# Fitting a minibinder to a bacterial UPF0102 protein

An exposed β-strand offers hydrogen bonds to almost any backbone, so a binder must rely on its side chains to settle on one alignment. On the bacterial UPF0102 protein SAMN04515665_12145, those side chains face a mixed surface, with nonpolar patches set among arginines and an aspartate. Every judgment of binding here rests on computed structures and outcomes, with nothing measured experimentally.

Target: MPPTTELGARGERIAVAYLTDAGLRVLDRNWRCREGELDLVARDGDALVFCEVKTRRGTGYGHPVEAVTPAKRRRIRVLAQRWLAAHDDHAPVVRFDVVGVLVRPERPAVVTHLRGAFS

Starting 92-residue minibinder: QKYPELIIYFKGNGDNKLRIPGFRPFKEDYSSSEEEKKKIIEKAEKIVEKFADALNDKEKLLKLIKEYEEFFKKYGAKIELEPGPFPPIIEN

Predicted structure:
């Protein structure tokens, strides 16, 4: 999903910082094609990781990191195929992750990373 | 990997960062109801917020970790407290 708000953009920056610290190499951000947009594309060793970023404010209104709906999974899979075709990058493993970012004013952000959220 | 793997991660302003790898409140196909999974995740996030609030008070943080480690262990996780820098995160 593209970050269309200031909160979403901040959450994405935090997710990138977290993924980089965790050892992943971020390849693309907000990659668009005709079918939609991928939030993050990263490499984790031999795995190519398509990562959805979900950002919420920590006043008790957000949901924890949760499973992506079946409809969203189908869309992300289509977008991933488009990305692979466009970049001539044939990873032996493809993985789909979700990164939740809880933004708290004047406090450290909390990152929740669901590795392999779906296939 | 048959089960999704949840990693909870946060960084303080000081020397500490905390990871809770291996947290798996999910069971494939015939696991707890979706409502039960949500409650487990919500509880985990509330506990993590307590850890985050204590990041600058190592004694308090260690006490909270000891208080809640059995909860995370029940769901396959081990709480890891590490010294070291964490790249700056731009906050609101």
């Amino acid at each position: 999903m593209p970050p269309t708000t200031e909160l979403g953009a901040r959450g994405e920056r935090i997710a990138v910082a977290y993924l980089t610290d965790a050892g992943l190499r971020v390849l693309d951000r907000n990659w668009r094609c005709r079918e939609g947009e991928l939030d993050l594309v990263a490499r984790d060793g031999d795995a190519l990781v398509f990562c959805e970023v979900k950002t919420r404010r920590g006043t008790g209104y957000g949901h924890p990191v949760e499973a992506v709906t079946p409809a969203k999974r189908r869309r992300i899979r289509v977008l991933a195929q488009r990305w692979l075709a466009a970049h001539d990058d044939h990873a032996p493993v493809v993985r789909f992750d979700v990164v939740g970012v809880l933004v708290r004013p004047e406090r450290p952000a909390v990152v929740t990373h669901l590795r392999g959220a779906f296939s | 990997q048959k089960y999704p793997e949840l990693i909870i991660y946060f960084k303080g302003n000081g020397d500490n960062k905390l990871r809770i790898p291996g947290f798996r409140p999910f069971k494939e196909d015939y696991s707890s109801s979706e409502e039960e999974k949500k409650k487990i995740i919500e509880k985990a996030e509330k506990i993590v917020e307590k850890f985050a609030d204590a990041l600058n008070d190592k004694e308090k943080l260690l006490k909270l970790i000891k208080e809640y480690e059995e909860f995370f262990k029940k769901y396959g996780a081990k709480i890891e407290l590490e010294p070291g820098p964490f790249p700056p995160i731009i906050e609101n």

Initially, the binder's first strand pairs E5, I7 and Y9 with the backbones of target R115, H113 and V111. Its helix lies alongside, with D53 reaching target R104 and R107. Each mutant is compared with its parent, the best design so far.

## I8H/E42K

I8H/E42K is a far poorer predicted binder, with no reliable pose. In the parent, I8 only grazes target V110, V111 and T112, and helix residue E42 has no steady partner. Isoleucine may support the binder's own strand, but these contacts do not explain the loss.

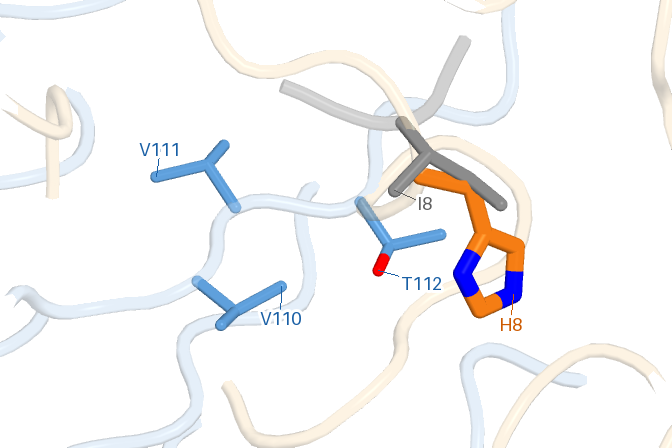
I8H overlaid on the parent's pose near target V110, V111 and T112, with the old side chain gray, the new orange and target residues blue. In every panel, a dashed line is a polar contact in that particular model; the text follows the consensus of the predictions, so the two can differ.

## I8D/N92D

Predicted affinity decreases sharply with I8D/N92D, and the placement becomes uncertain. The binder's terminal N92 only brushes target R10 and E106. Aspartate, a poor strand former, makes position 8 the likelier cause, though neither edit is isolated.

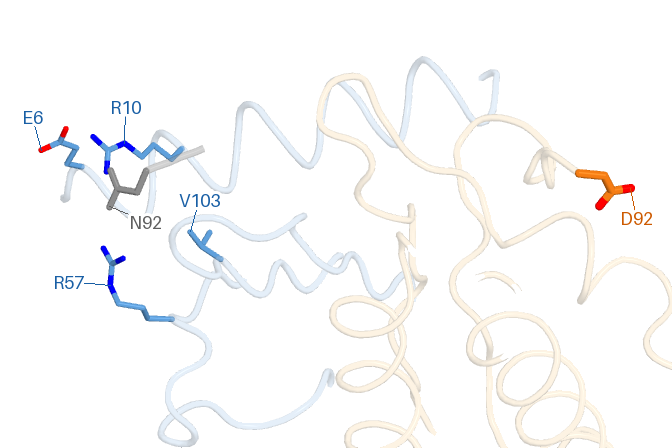
N92D overlaid on the parent's pose near target E6, R10, R57 and V103.

## E91F

E91F ranks lower and cannot be placed confidently. The parent's tail glutamate skims target V103 and R104. Phenylalanine may forfeit a loose attraction to this basic patch, although such faint contacts offer little evidence.

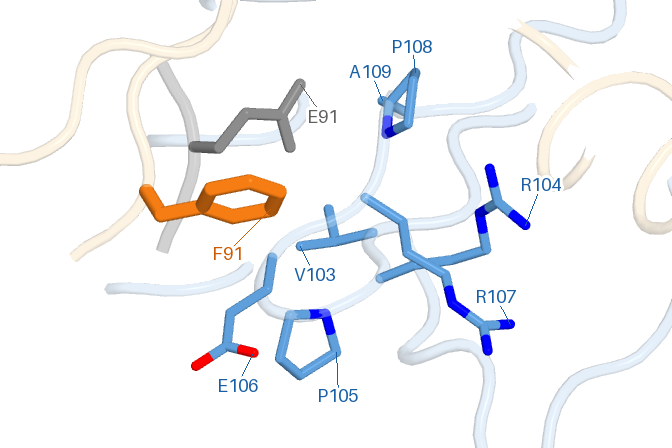
E91F overlaid on the parent's pose beside target V103 through A109.

## I8S/Y9L

I8S/Y9L underperforms badly in silico, leaving the pose unresolved. Binder Y9 normally rests against target Y18 and hydrogen-bonds to D21. Leucine has neither ring nor hydroxyl, and serine may further weaken the strand.

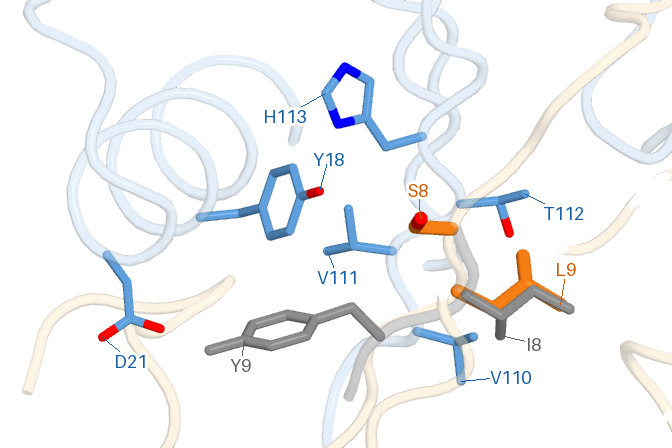
I8S/Y9L overlaid on the parent's pose near target Y18, D21 and V110 through H113.

## D53T

D53T is predicted to bind more weakly, with no dependable pose. From the binder's helix, D53 forms salt bridges with target R104 and R107. Neutral threonine cannot replace that charge pairing, which probably accounts for the decline.

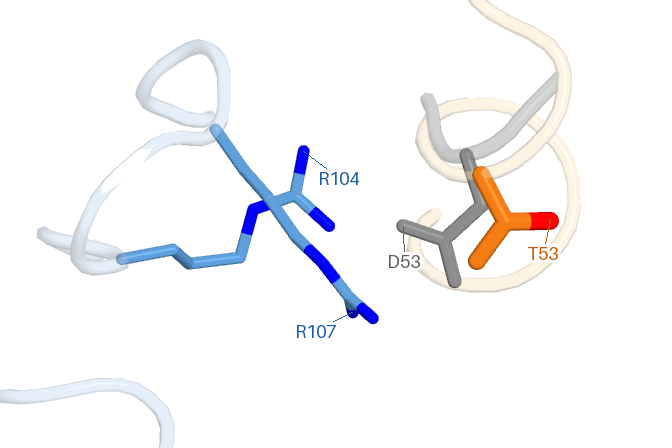
D53T overlaid on the parent's pose beside target R104 and R107.

## I7P/A52Y

I7P/A52Y ranks far lower, and no clear pose emerges. Binder I7 pairs with the backbone of target H113 and leans on R115, whereas proline lacks an amide hydrogen and tends to break strands. Tyrosine may also crowd the spot where binder A52 approaches target R104 and V110.

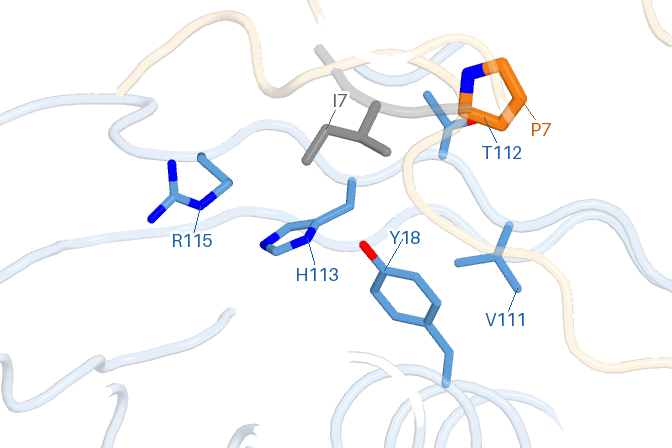
I7P overlaid on the parent's pose near target Y18, H113 and R115.

## P4K

Predicted affinity decreases with P4K. Just ahead of the binder's first strand, P4 sits against target L114, while the mutant has no trustworthy placement. In this parent, a rigid nonpolar ring may suit that leucine better than a flexible cation.

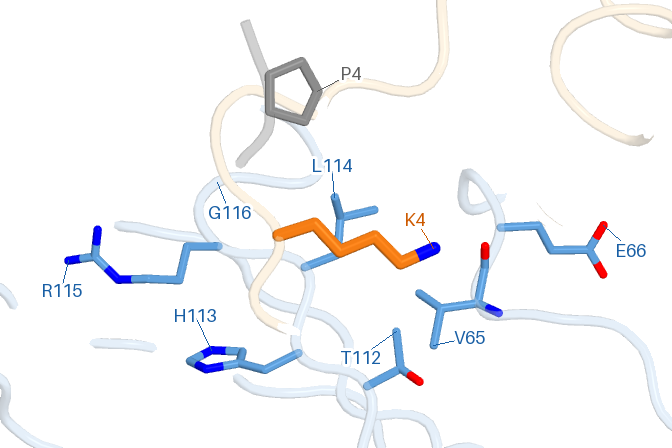
P4K overlaid on the parent's pose near target V65, L114 and R115.

## E5L/Y9V

E5L/Y9V is a poorer predicted binder whose pose remains uncertain. Leucine cannot reproduce binder E5's salt bridge to target R115, nor valine Y9's hydrogen bond to target D21. Either loss could contribute.

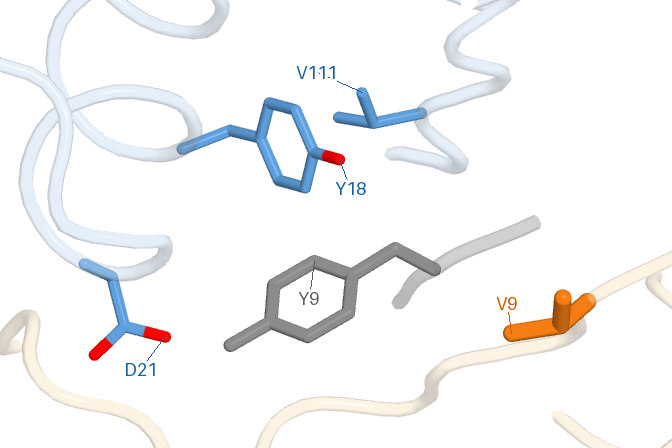
Y9V overlaid on the parent's pose near target Y18, D21 and V111.

## L6H/K11A

L6H/K11A greatly outperforms the parent in silico and takes its place. Binder L6 lies against target V65, T112 and L114, whereas H6 rests on target R115 and pairs with its backbone. At binder position 11, lysine and alanine alike make only glancing contact near target A109.

The pose shifts too. Binder I8 takes over from I7 in pairing with target H113, Y9 moves onto target T112, and F10 meets target Y18, while E5 releases target R115. This looks like a strand slipping by one residue into a more favorable register. Removing leucine may free it to slip, but K11A could share the credit.

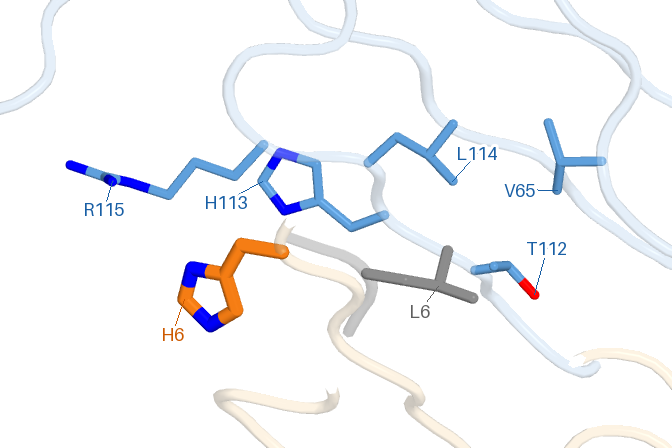
L6H with target V65 and T112 through R115.

## A52I

A52I is predicted to bind far more weakly, and its placement is unreliable. The parent's helix alanine lies just within reach of target R104, P108 and V110. A β-branched side chain may crowd this gap or destabilize the helix.

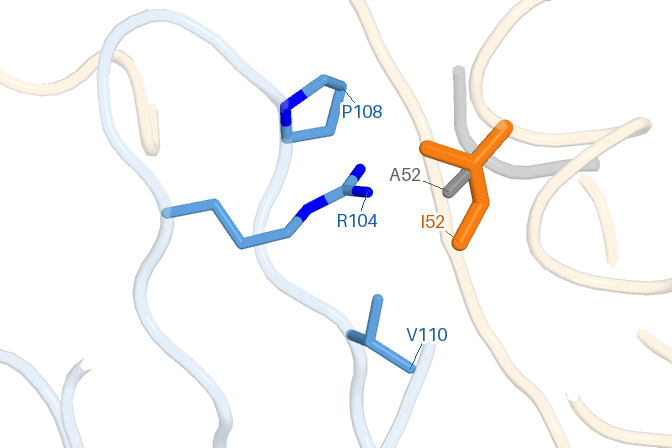
A52I with target R104, P108 and V110.

## H6I/N92D

With H6I/N92D, predicted affinity decreases steeply. Binder I6 settles on target L114 in place of histidine's R115, and the previously free terminus grazes target R10. The starting register returns, with binder E5 and I7 pairing with target R115 and H113. This supports the idea that an aliphatic residue at position 6 favors the poorer alignment, though N92D comes with it.

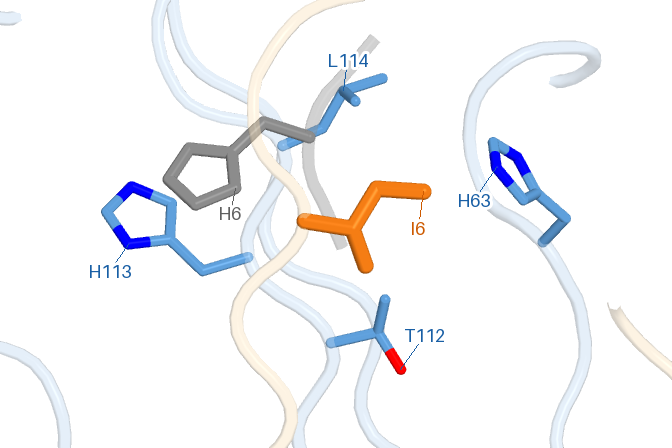
H6I near target H63 and T112 through L114, with the parent overlaid on the new pose.

## D53W/F86H

D53W/F86H underperforms by a wide margin in silico. Tryptophan leans on target R107 but gives up the aspartate's salt bridges. In the binder's tail, F86 covers target A17, Y18 and D21, whereas histidine finds no steady contact. The pose shifts, and binder E49 loses its salt bridge to target R104. Both lost charge pairing and lost nonpolar cover plausibly matter.

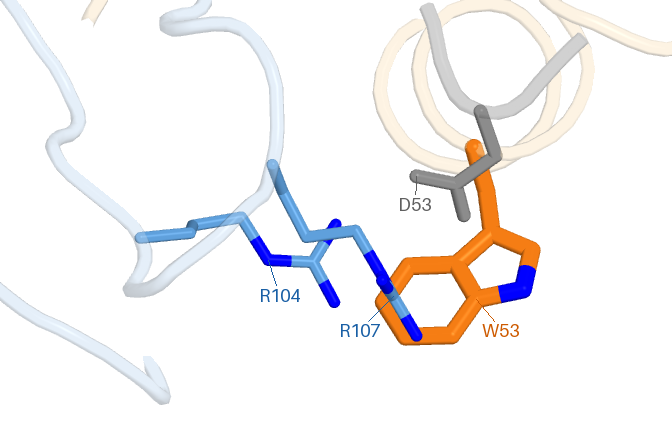
D53W with target R104 and R107.

## I89E

I89E is a better predicted binder and becomes the parent. In the tail, isoleucine nestles against target I14 and A109, while glutamate only skims R10, R13 and I14. Attraction to those arginines may outweigh the lost packing. Elsewhere, binder E5 regains its backbone pairing and salt bridge with target R115, and Q1 hydrogen-bonds to the backbone of target G116, so the benefit may be partly indirect.

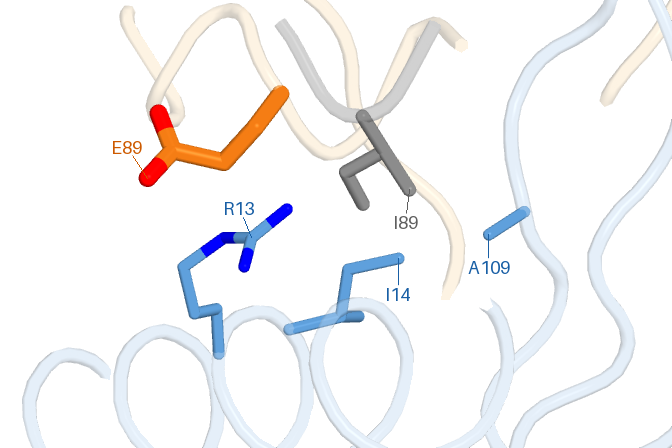
I89E with target R13, I14 and A109.

## E49Q/L55M

E49Q/L55M ranks about level with the parent, which is kept. Binder Q49 retains target L102 and trades the R104 salt bridge for contact with Y61, while M55 loses leucine's contact with target P108. The lost interactions are apparently dispensable or offset by new ones.

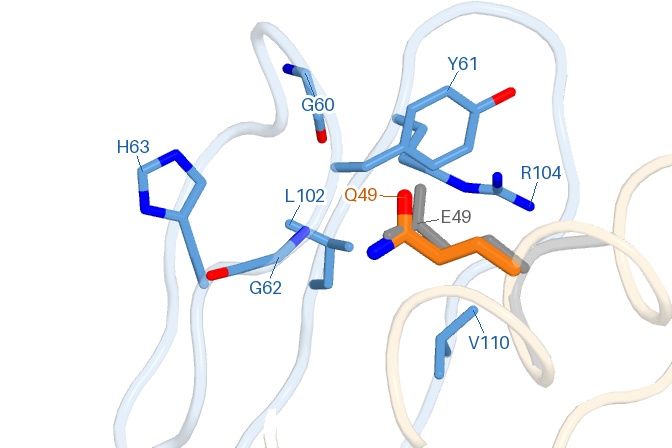
E49Q with target Y61, L102, R104 and their neighbors.

## Q1T/E91N

Predicted affinity is essentially unchanged by Q1T/E91N, so the parent stays. Threonine gives up glutamine's hydrogen bond to target G116, and asparagine loses glutamate's faint contacts with target R10 and R107. These interactions near the binder's ends seem to contribute little here.

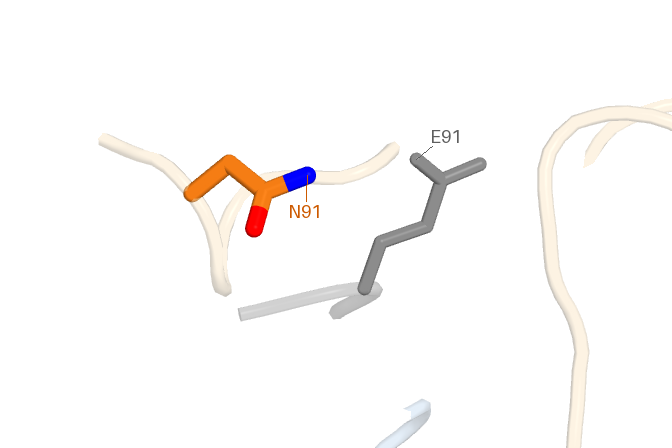
E91N with the parent overlaid on the new pose and no target residue close enough to draw.

## P4V/E42S

P4V/E42S ranks far below the parent. Valine loses proline's contact with target L114, and serine loses glutamate's contact with target G62. Binder I8 also stops nestling against target H113. The damage could begin in either the binder's opening loop or its helix.

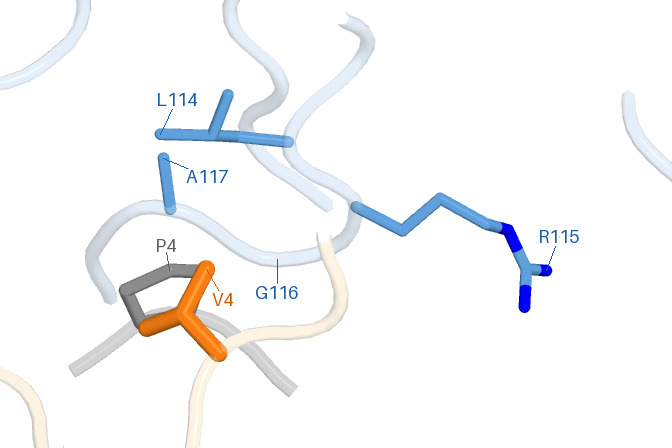
P4V with target L114 through A117.

## P4D/N92D

P4D/N92D roughly matches the parent in silico and is not carried forward. Binder D4 leaves target L114, D92 has no steady partner, and E5 loses its bonds to target R115, while F86 gains contact with target I14. Proline thus appears replaceable in this parent, suggesting that the P4V/E42S loss stems from E42S or from valine specifically.

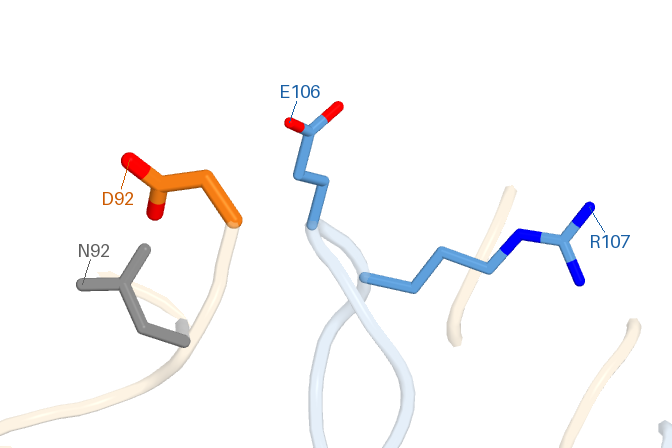
N92D near target E106 and R107, with the parent overlaid on the new pose.

## L6H/K11A/I89E and what the target wants

The best design carries L6H/K11A/I89E and is predicted to bind far more tightly than the start, with a confidently modelled interface.

Final sequence: QKYPEHIIYFAGNGDNKLRIPGFRPFKEDYSSSEEEKKKIIEKAEKIVEKFADALNDKEKLLKLIKEYEEFFKKYGAKIELEPGPFPPEIEN

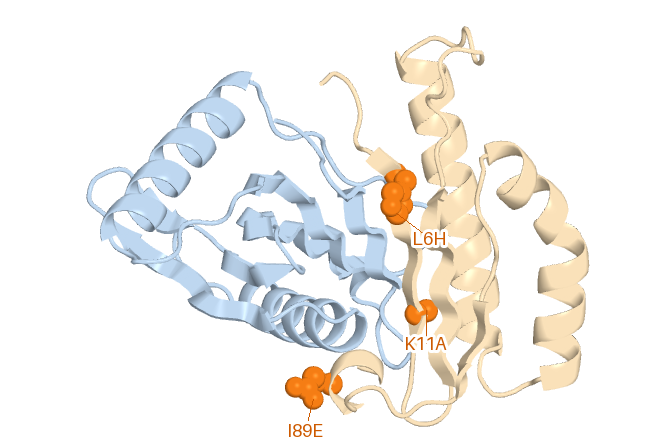
The final complex, with the target pale blue, the binder pale orange and the L6H/K11A/I89E side chains as orange spheres.

Above all, the predictions favor a strand register that pairs binder H6, I8 and F10 with target R115, H113 and V111, placing the phenyl ring against target Y18. Histidine at position 6, introduced alongside A11, accompanies that register, whereas leucine and isoleucine accompany the poorer one.

On the binder's helix, they favor a small residue at 52 and a carboxylate at 53 facing target R104 and R107. Binder E42 may also matter, and E45 meets target R56, though it is never edited. In the tail, they favor glutamate at 89 near target R10 and R13, and probably phenylalanine at 86 over target A17 and Y18.

The predictions argue against bulk at binder position 52 and against neutralizing 53. Proline within the strand and polar residues at 8 also look unfavorable, although that evidence comes from paired edits to the starting design.